Side-chain changes in a nanobody against an antibiotic biosynthesis monooxygenase

This site asks a binder to cover leucine, valine and phenylalanine side chains while accommodating the lysines and glutamates among them. Burying a hydrocarbon surface is generally favorable, but burying a charge without a partner is costly. The target is an antibiotic biosynthesis monooxygenase from an Acetobacteraceae bacterium, and the binder is a 112-residue nanobody.

Target sequence: MKQLKSRESLSMSETKIFITATITVEPKMFASLEPVLRDCADLSQKEAACLRYEVGADVQKVGRFVLSEIWENEAGFKAHLATAHFKKLGETLKKLSGVLDVIQTTPFSTMP

Starting binder: EVQLVESGGGLVQAGGSLRLSCVASGITSDLFYVAWYRQPPGNERDWVATILFNNTRYADSVKGRFTVSRDNAKNTLYLQMNSLEPEDTATYYCWDEVNPIWGQGTLVTVSS

The two are predicted to dock like this:
């Protein structure tokens, strides 16, 4: 049994990128955030590397949104982070004192 | 114009600790997707650690000894290195995956 180095960012760059994210704003900021978030989602779904981009409003906490994303590979995810629509979402969250929390996951069931 | 400036390197005895800093200027991305790499003398750059938003990953060779962190208010990325070994001797670079550019690096020398 040999111990393999698992860490090179290159090997990670060939796998799909699974993202679960939350965005939280004060409830009074919901109306200001919603159109920007909707536009970001619409444009993100059109990116060539986007395999999934879904946004849901938390039914129990007004002003919280949950995002479920899949990107074809690391290069596609990096391209997404450089887009104007992602940058506009980030700028809007700063203005609204919103919080973006992002978790990358490894799916338990990845067998086709 | 984006610039990354690494600092905090120096000579340290094996078993010791150092904290590296990377200050970013001209970046508006809040350092969402950033990494540390190192280049041992005469060798290629090796990946050390990555922060993707709130998720950190480490090369097996540094896991448990190194901790990466970020202070967005200061636009600064940190690498805390503990239990240093002579094999950790390298020039350390920070890297922004969204705005890819290399700085000059900071040299860490670990003596036995």
């Amino acid at each position: 049994m040999k111990q393999l180095k698992s860490r090179e960012s290159l090997s990670m760059s060939e796998t799909k990128i699974f993202i679960t994210a939350t965005i939280t704003v004060e409830p009074k900021m919901f109306a200001s955030l919603e159109p920007v978030l909707r536009d970001c989602a619409d444009l993100s779904q059109k990116e060539a590397a986007c395999l999934r981009y879904e946004v849901g409003a938390d039914v129990q906490k007004v002003g919280r949104f949950v995002l479920s994303e899949i990107w074809e590979n690391e290069a596609g995810f990096k391209a997404h982070l450089a887009t104007a629509h992602f940058k506009k979402l980030g700028e809007t969250l700063k203005k609204l004192s919103g919080v973006l929390d992002v978790i990358q996951t490894t799916p338990f069931s990845t067998m086709p | 114009e984006v610039q990354l400036v690494e600092s905090g390197g120096g000579l340290v005895q094996a078993g010791g600790s150092l904290r590296l800093s990377c200050v970013a200027s001209g970046i508006t991305s809040d350092l969402f997707y950033v990494a540390w790499y190192r280049q041992p003398p005469g060798n290629e750059r090796d990946w050390v650690a990555t922060i993707l938003f709130n998720n950190t990953r480490y090369a097996d060779s540094v896991k448990g000894r190194f901790t990466v962190s970020r202070d967005n208010a200061k636009n600064t990325l940190y690498l805390q290195m503990n239990s240093l070994e002579p094999e950790d001797t390298a020039t350390y670079y920070c890297w922004d995956e969204v705005n890819p550019i290399w700085g000059q690096g900071t040299l860490v020398t670990v003596s036995s």

Numbering is sequential along each chain and follows no antibody scheme. All structures and effects on binding are computational predictions, with nothing measured.

At the start, the binder's CDR1 loop sets Phe32 against target Phe86 and pairs Asp30 with target Lys94. CDR2 reaches the strand around target Val102, while CDR3 meets helical residues around target Leu81. This design is the first running best, and a change is carried forward only when its mutant improves the prediction.

Mutant 1. The binder bearing asparagine in place of Phe53 is predicted to stick to the target about as well as the running best. This CDR2 ring lies against target Leu81, Phe86, Leu100 and Val102, whereas asparagine meets Asp101 and Val102. The pose shifts and binder Phe32 picks up target Leu81 and Val102, which may offset the missing ring.

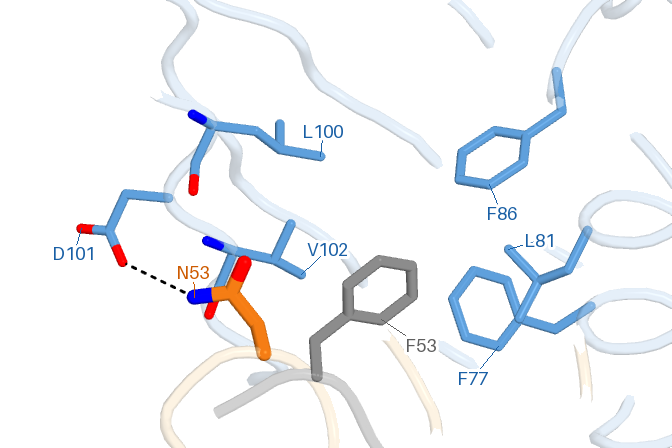
Asparagine (orange) in place of Phe53 (gray), with target residues in blue, including Leu81, Phe86, Asp101 and Val102. The close-ups each come from a single predicted structure, whose polar contacts are dashed; a bond that most other predictions lack is treated as absent in the text.

Mutant 2. Against the running best, tryptophan in place of Glu97 likely loses on binding, by a wide margin. The CDR3 glutamate rests against target Lys78 and forms a salt bridge with it. The mutant cannot be placed reliably, so lost charge pairing and added bulk are only possible causes.

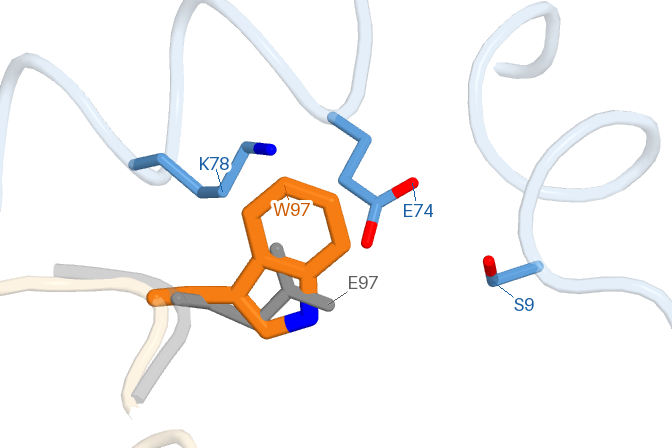
Tryptophan in place of Glu97, overlaid on the earlier pose, with target Ser9, Glu74 and Lys78.

Mutant 3. Histidine in place of Tyr33 is computed to leave affinity about unchanged. The CDR1 tyrosine hydrogen-bonds to target Glu74 and leans on Lys78 and Leu81. The smaller ring keeps only Lys78, suggesting that the other contacts add little at this stage.

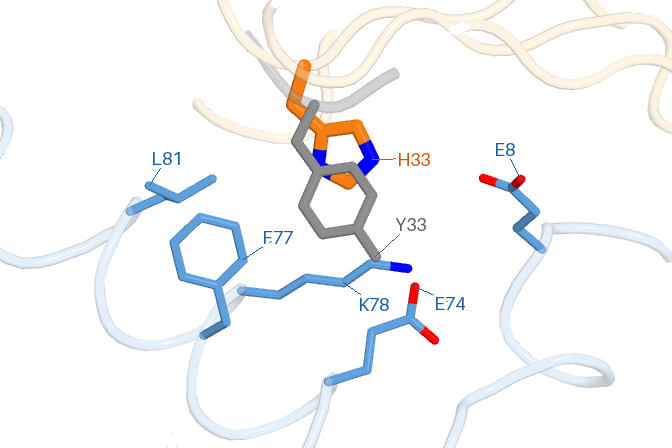
Histidine in place of Tyr33, near target Glu74, Lys78 and Leu81.

Mutant 4. With serine in place of Ala59, the modelled target is engaged about as well as by the running best. The pose shifts, but neither small side chain makes a lasting contact from this CDR2 position, which probably explains the tie.

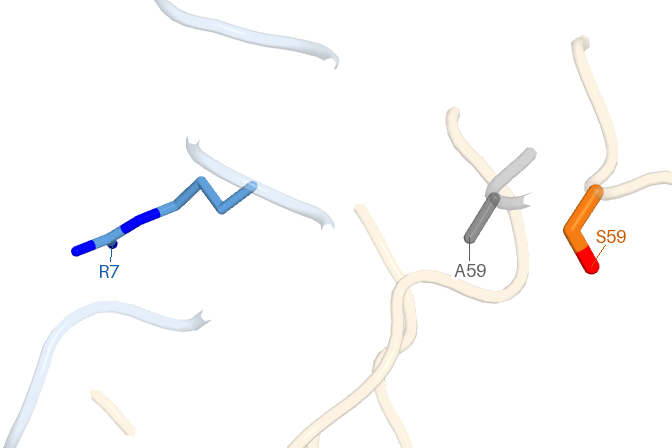
Serine in place of Ala59, with target Arg7.

Mutant 5. The binder carrying histidine in place of Asn55 is expected to hold the target about as well as the running best. Both CDR2 residues hydrogen-bond to the backbone of target Val102. Histidine also touches target Ile103 in a shifted pose, with no evident benefit, so the starting design stands.

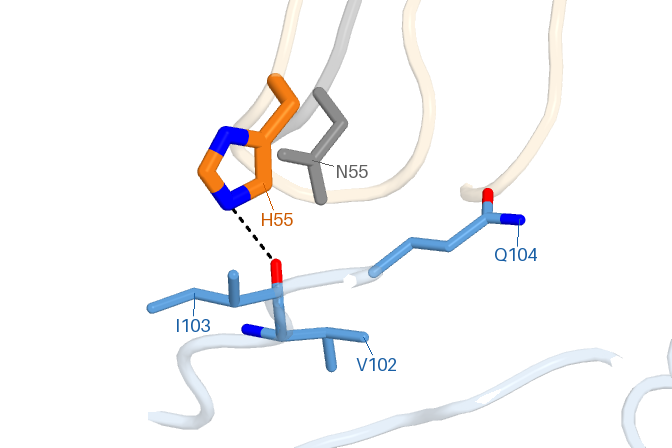
Histidine in place of Asn55, beside target Val102, Ile103 and Gln104.

Mutant 6. Against the running best, histidine in place of Asn99 is a predicted win on binding. The CDR3 asparagine has no regular partner, and histidine only grazes target Lys87, while binder Phe53 loses target Leu100. These contacts do not explain the gain. His99 is carried forward.

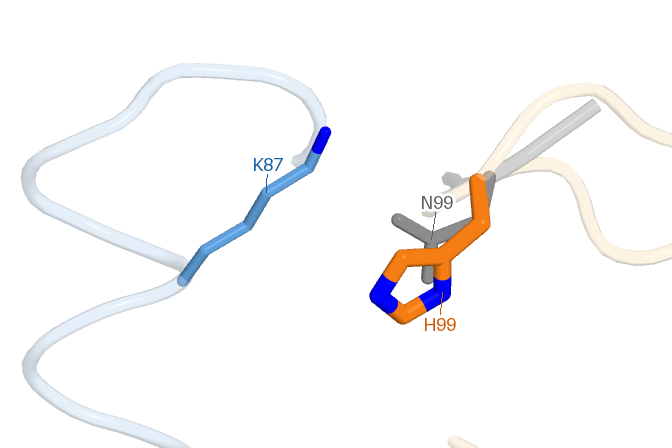
Histidine in place of Asn99 near target Lys87, with the old binder overlaid on the new pose.

Mutant 7. Lysine in place of Thr28, together with glycine in place of His99, severely compromises predicted affinity. In the running best, CDR1 Thr28 touches and hydrogen-bonds to target Glu91. The mutant adopts a different pose, with Lys28 skimming target Gly98 and Leu100, and the Gly99 backbone bonding to target Lys94. The lost threonine contact or a more flexible CDR3 could be responsible, but the changes are not separated.

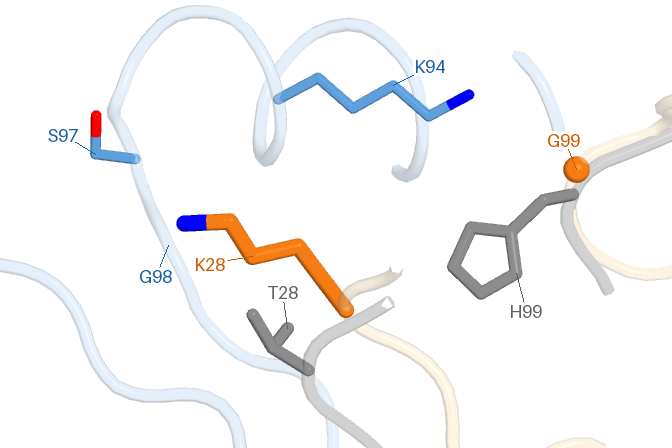
Lysine in place of Thr28 and glycine in place of His99, with target Lys94, Ser97 and Gly98 and the old binder overlaid on the new pose.

Mutant 8. With alanine in place of Val98, the target is predicted to be engaged less well than by the running best. The CDR3 backbone keeps its hydrogen bond to target Lys87, but the packing against that lysine disappears. Valine's extra methyl groups seem useful, plausibly because much of a lysine side chain is hydrocarbon.

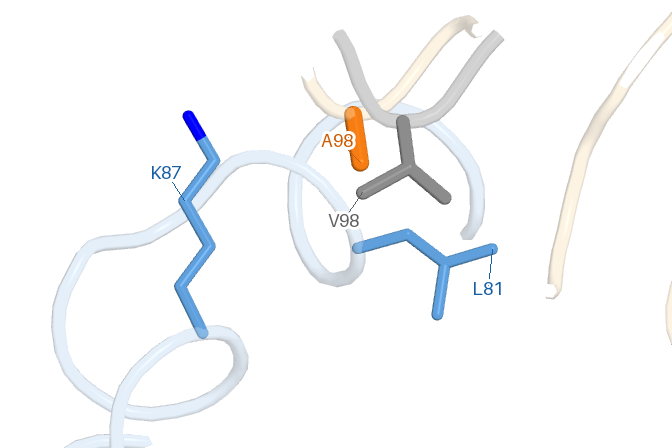
Alanine in place of Val98, with target Leu81 and Lys87.

Mutant 9. The binder bearing phenylalanine in place of Leu31 is computed to stick less well than the running best. Neither CDR1 residue consistently touches the target, yet the pose shifts. Binder Thr28, Ser29 and Phe32 lose their packing against target Glu91, Gly90 and Leu100, respectively, while binder Tyr33 and Val98 gain target Glu74 and Ala82. The larger ring may disturb the loop from within.

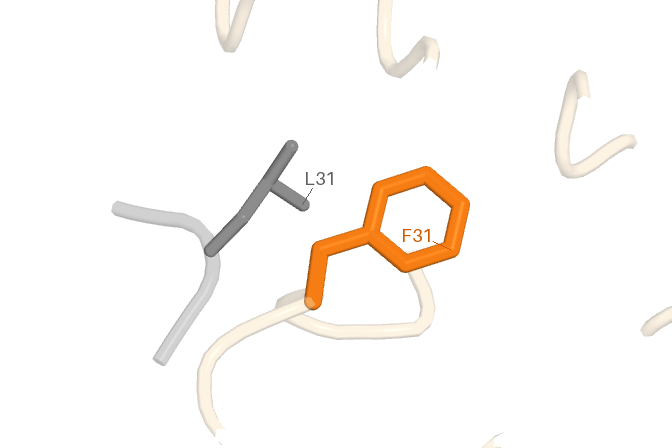
Phenylalanine in place of Leu31, with no target residue close enough to draw.

Mutant 10. Compared with the running best, histidine in place of Thr28 is expected to lose on binding. The hydrogen bond and packing with target Glu91 give way to a glancing contact with Lys87. The pose shifts, and new contacts such as binder Asn54 to target Asp101 accompany CDR1 losses at target Gly90 and Leu100. A compact hydroxyl side chain appears to suit the glutamate better.

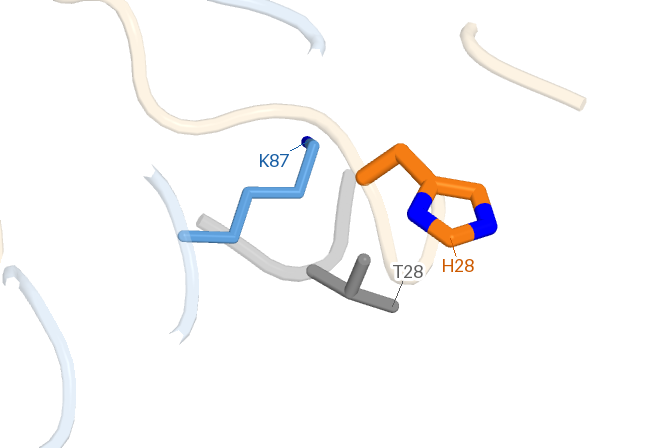
Histidine in place of Thr28 near target Lys87, with the old binder overlaid on the new pose.

Mutant 11. Leucine in place of Asp30 compromises modelled affinity. Leucine still lies against target Lys94 but cannot form aspartate's salt bridge. With no other contacts changing, the negative charge is probably what matters at this CDR1 position.

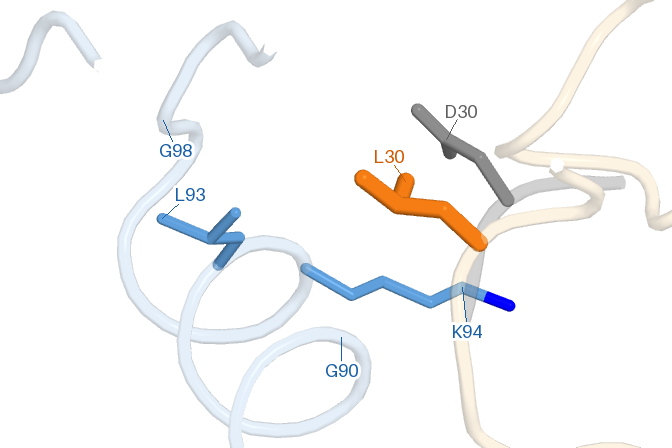
Leucine in place of Asp30, near target Gly90, Leu93 and Lys94.

Mutant 12. With glutamate in place of Arg57, predicted engagement of the target roughly matches the running best. The CDR2 arginine only brushes target Glu74, whereas glutamate forms a salt bridge with target Arg7. That pairing may only just repay the cost of shedding water. Arg57 stays.

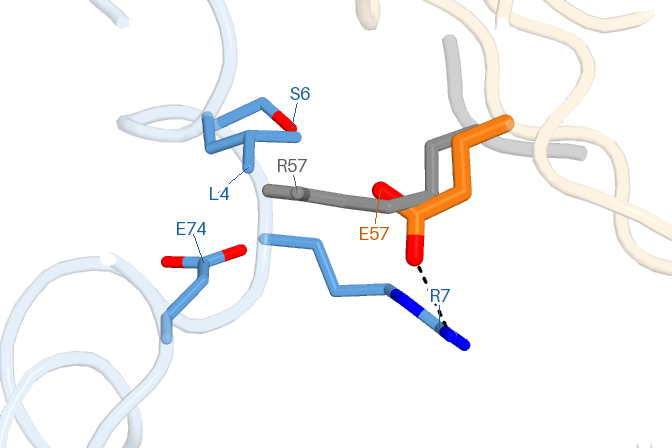
Glutamate in place of Arg57, with target Leu4, Ser6, Arg7 and Glu74.

Mutant 13. The binder bearing tyrosine in place of Phe32 and tryptophan in place of Leu52 is predicted to stick better than the running best. Tyr32 keeps the contacts with target Phe86, Gly90 and Leu100. In CDR2, Leu52 hardly reaches target Phe77 and Leu81, while Trp52 settles against Phe77 and Gln104. The pose shifts, bringing binder Val98 against target Phe86. Fuller coverage by the indole is a plausible cause, though neither change is tested alone. Both are carried forward.

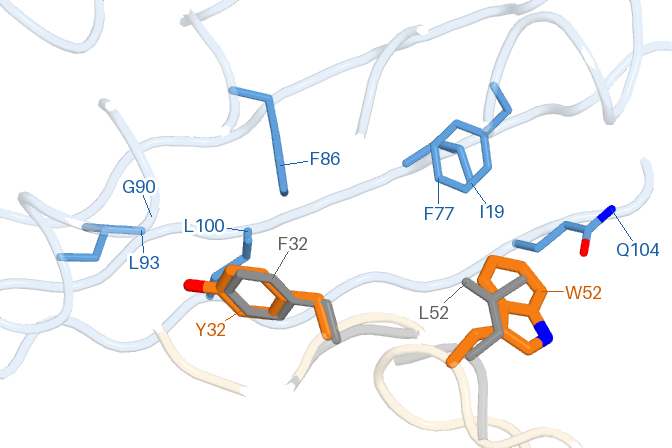
Tyrosine in place of Phe32 and tryptophan in place of Leu52, among target Phe77, Phe86, Gly90, Leu100 and Gln104.

Mutant 14. Against the new running best, phenylalanine in place of Leu31 is computed to lose heavily on binding. The position again has no stable target contact. Binder Tyr32 leaves target Gly90, and hydrogen bonds from binder Asn54 to target Val102 and binder Asn72 to target Lys94 vanish. Binder Val98 gains target Leu81 and Ala82, apparently too little to offset this indirect damage.

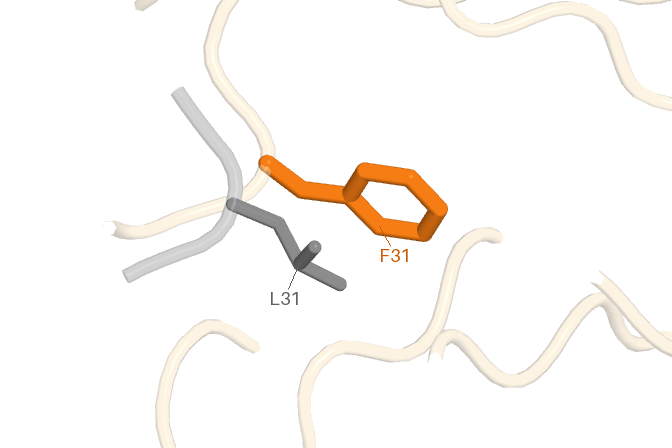
Phenylalanine in place of Leu31, with no target residue within drawing range.

Mutant 15. Glutamate in place of Asp30, combined with alanine in place of Val98, sharply lowers predicted affinity. Glu30 keeps the charge but loses the salt bridge to target Lys94, suggesting that length matters too. Ala98 gives up packing against target Phe86 and Lys87, making only a backbone hydrogen bond to the latter. Binder Tyr32 and Asn72 also lose target Gly90 and Lys94. Alanine was already unfavorable alone, so glutamate's share is uncertain.

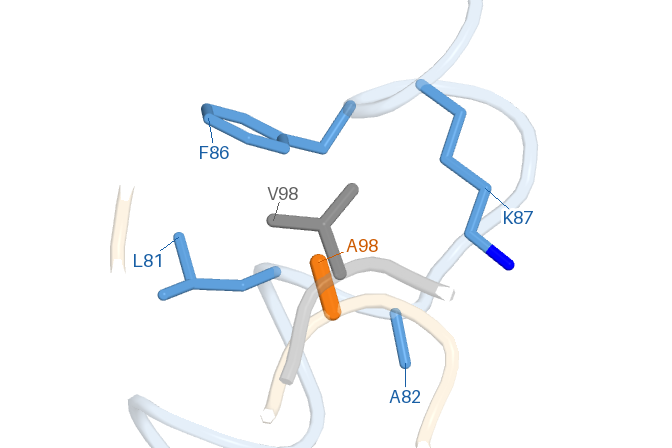
Alanine in place of Val98, with target Leu81, Ala82, Phe86 and Lys87.

Mutant 16. With phenylalanine in place of Val98, modelled engagement is far worse than for the running best. The ring touches target Leu81 and Phe86 but leaves Lys87. Binder Tyr32, Asn72 and Glu97 lose contacts with target Gly90, Lys94 and Lys78, respectively. Since alanine also loses, this position seems to need an intermediate size.

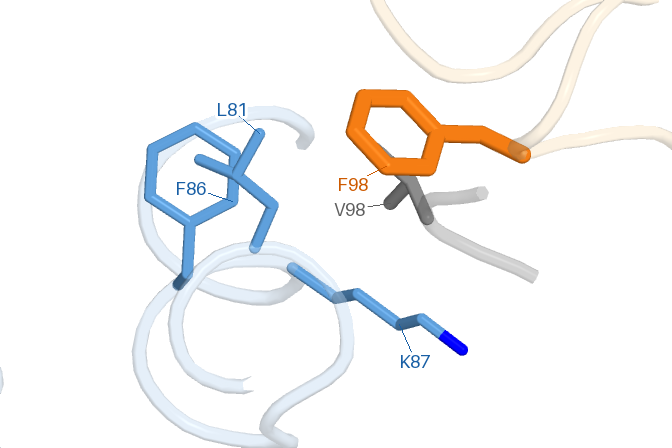
Phenylalanine in place of Val98, near target Leu81, Phe86 and Lys87.

Mutant 17. The binder carrying tryptophan in place of Ala59 is expected to hold the target better than the running best. Where alanine has no partner, the indole lies against Lys5 and Ser6 in the target's N-terminal loop. Binder Tyr33 gains a hydrogen bond to target Glu8, and both Tyr33 and Trp52 meet target Leu10, although binder Phe53 loses target Phe77. Tryptophan probably supplies reach that serine lacked in the earlier background. Trp59 is carried forward.

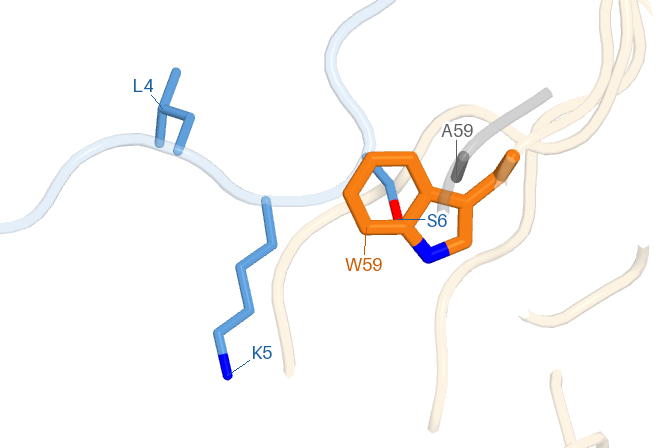
Tryptophan in place of Ala59, with target Leu4, Lys5 and Ser6.

Mutant 18. Against this running best, phenylalanine in place of Leu31 is predicted to lose badly on binding. The residue still makes no persistent target contact. Binder Tyr33 and Trp52 lose target Leu10, and binder Asn54 loses its bond to target Val102. Binder Phe53 regains target Phe77 and binder Arg57 pairs with target Glu74, but the overall loss again suggests an indirect effect on loop shape.

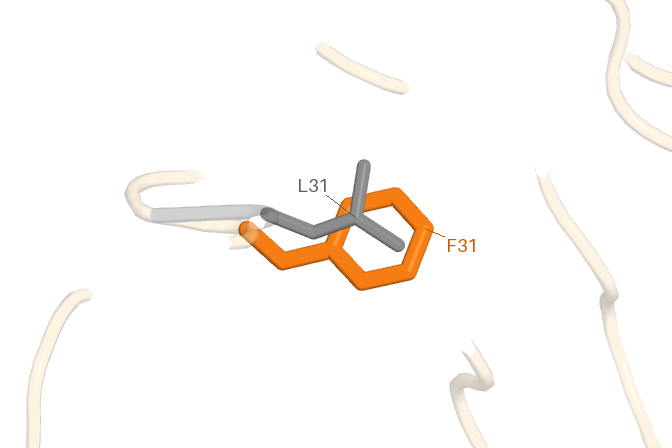
Phenylalanine in place of Leu31, with no target residue near enough to show.

The overall best is mutant 17, which carries Tyr32, Trp52, Trp59 and His99. Its interface is modelled with confidence, and its predicted binding is far better than the starting design's.

Final binder: EVQLVESGGGLVQAGGSLRLSCVASGITSDLYYVAWYRQPPGNERDWVATIWFNNTRYWDSVKGRFTVSRDNAKNTLYLQMNSLEPEDTATYYCWDEVHPIWGQGTLVTVSS

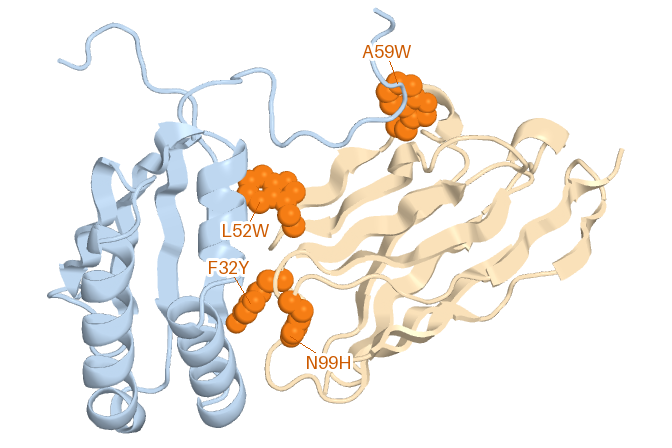
The whole final complex, with the target pale blue, the binder pale orange and side chains that differ from the start as orange spheres.

The predictions favor aromatic cover of the target's hydrophobic surface: binder Tyr32 on target Phe86 and Leu100, and binder Trp52 on target Phe77, supported as a pair. Binder Tyr33 and Phe53 join them, though each tolerates a smaller replacement early on. Tryptophan at binder position 59 extends the interface along the target's N-terminal loop, and His99 helps for reasons the contacts leave open.

Around this core, the favored binder keeps a small hydroxyl at Thr28 for target Glu91, a short acid at Asp30 for target Lys94, Glu97 beside target Lys78, and a medium hydrophobic Val98 against target Phe86 and Lys87. Its Asn54 and Asn55 hydrogen-bond to the backbone of target Val102. The predictions argue against the rings tried at binder positions 28, 97 and 98, against shrinking Val98, and against removing the charge of Asp30. They also consistently prefer leucine to phenylalanine at binder position 31, which appears to support the interface without being part of it.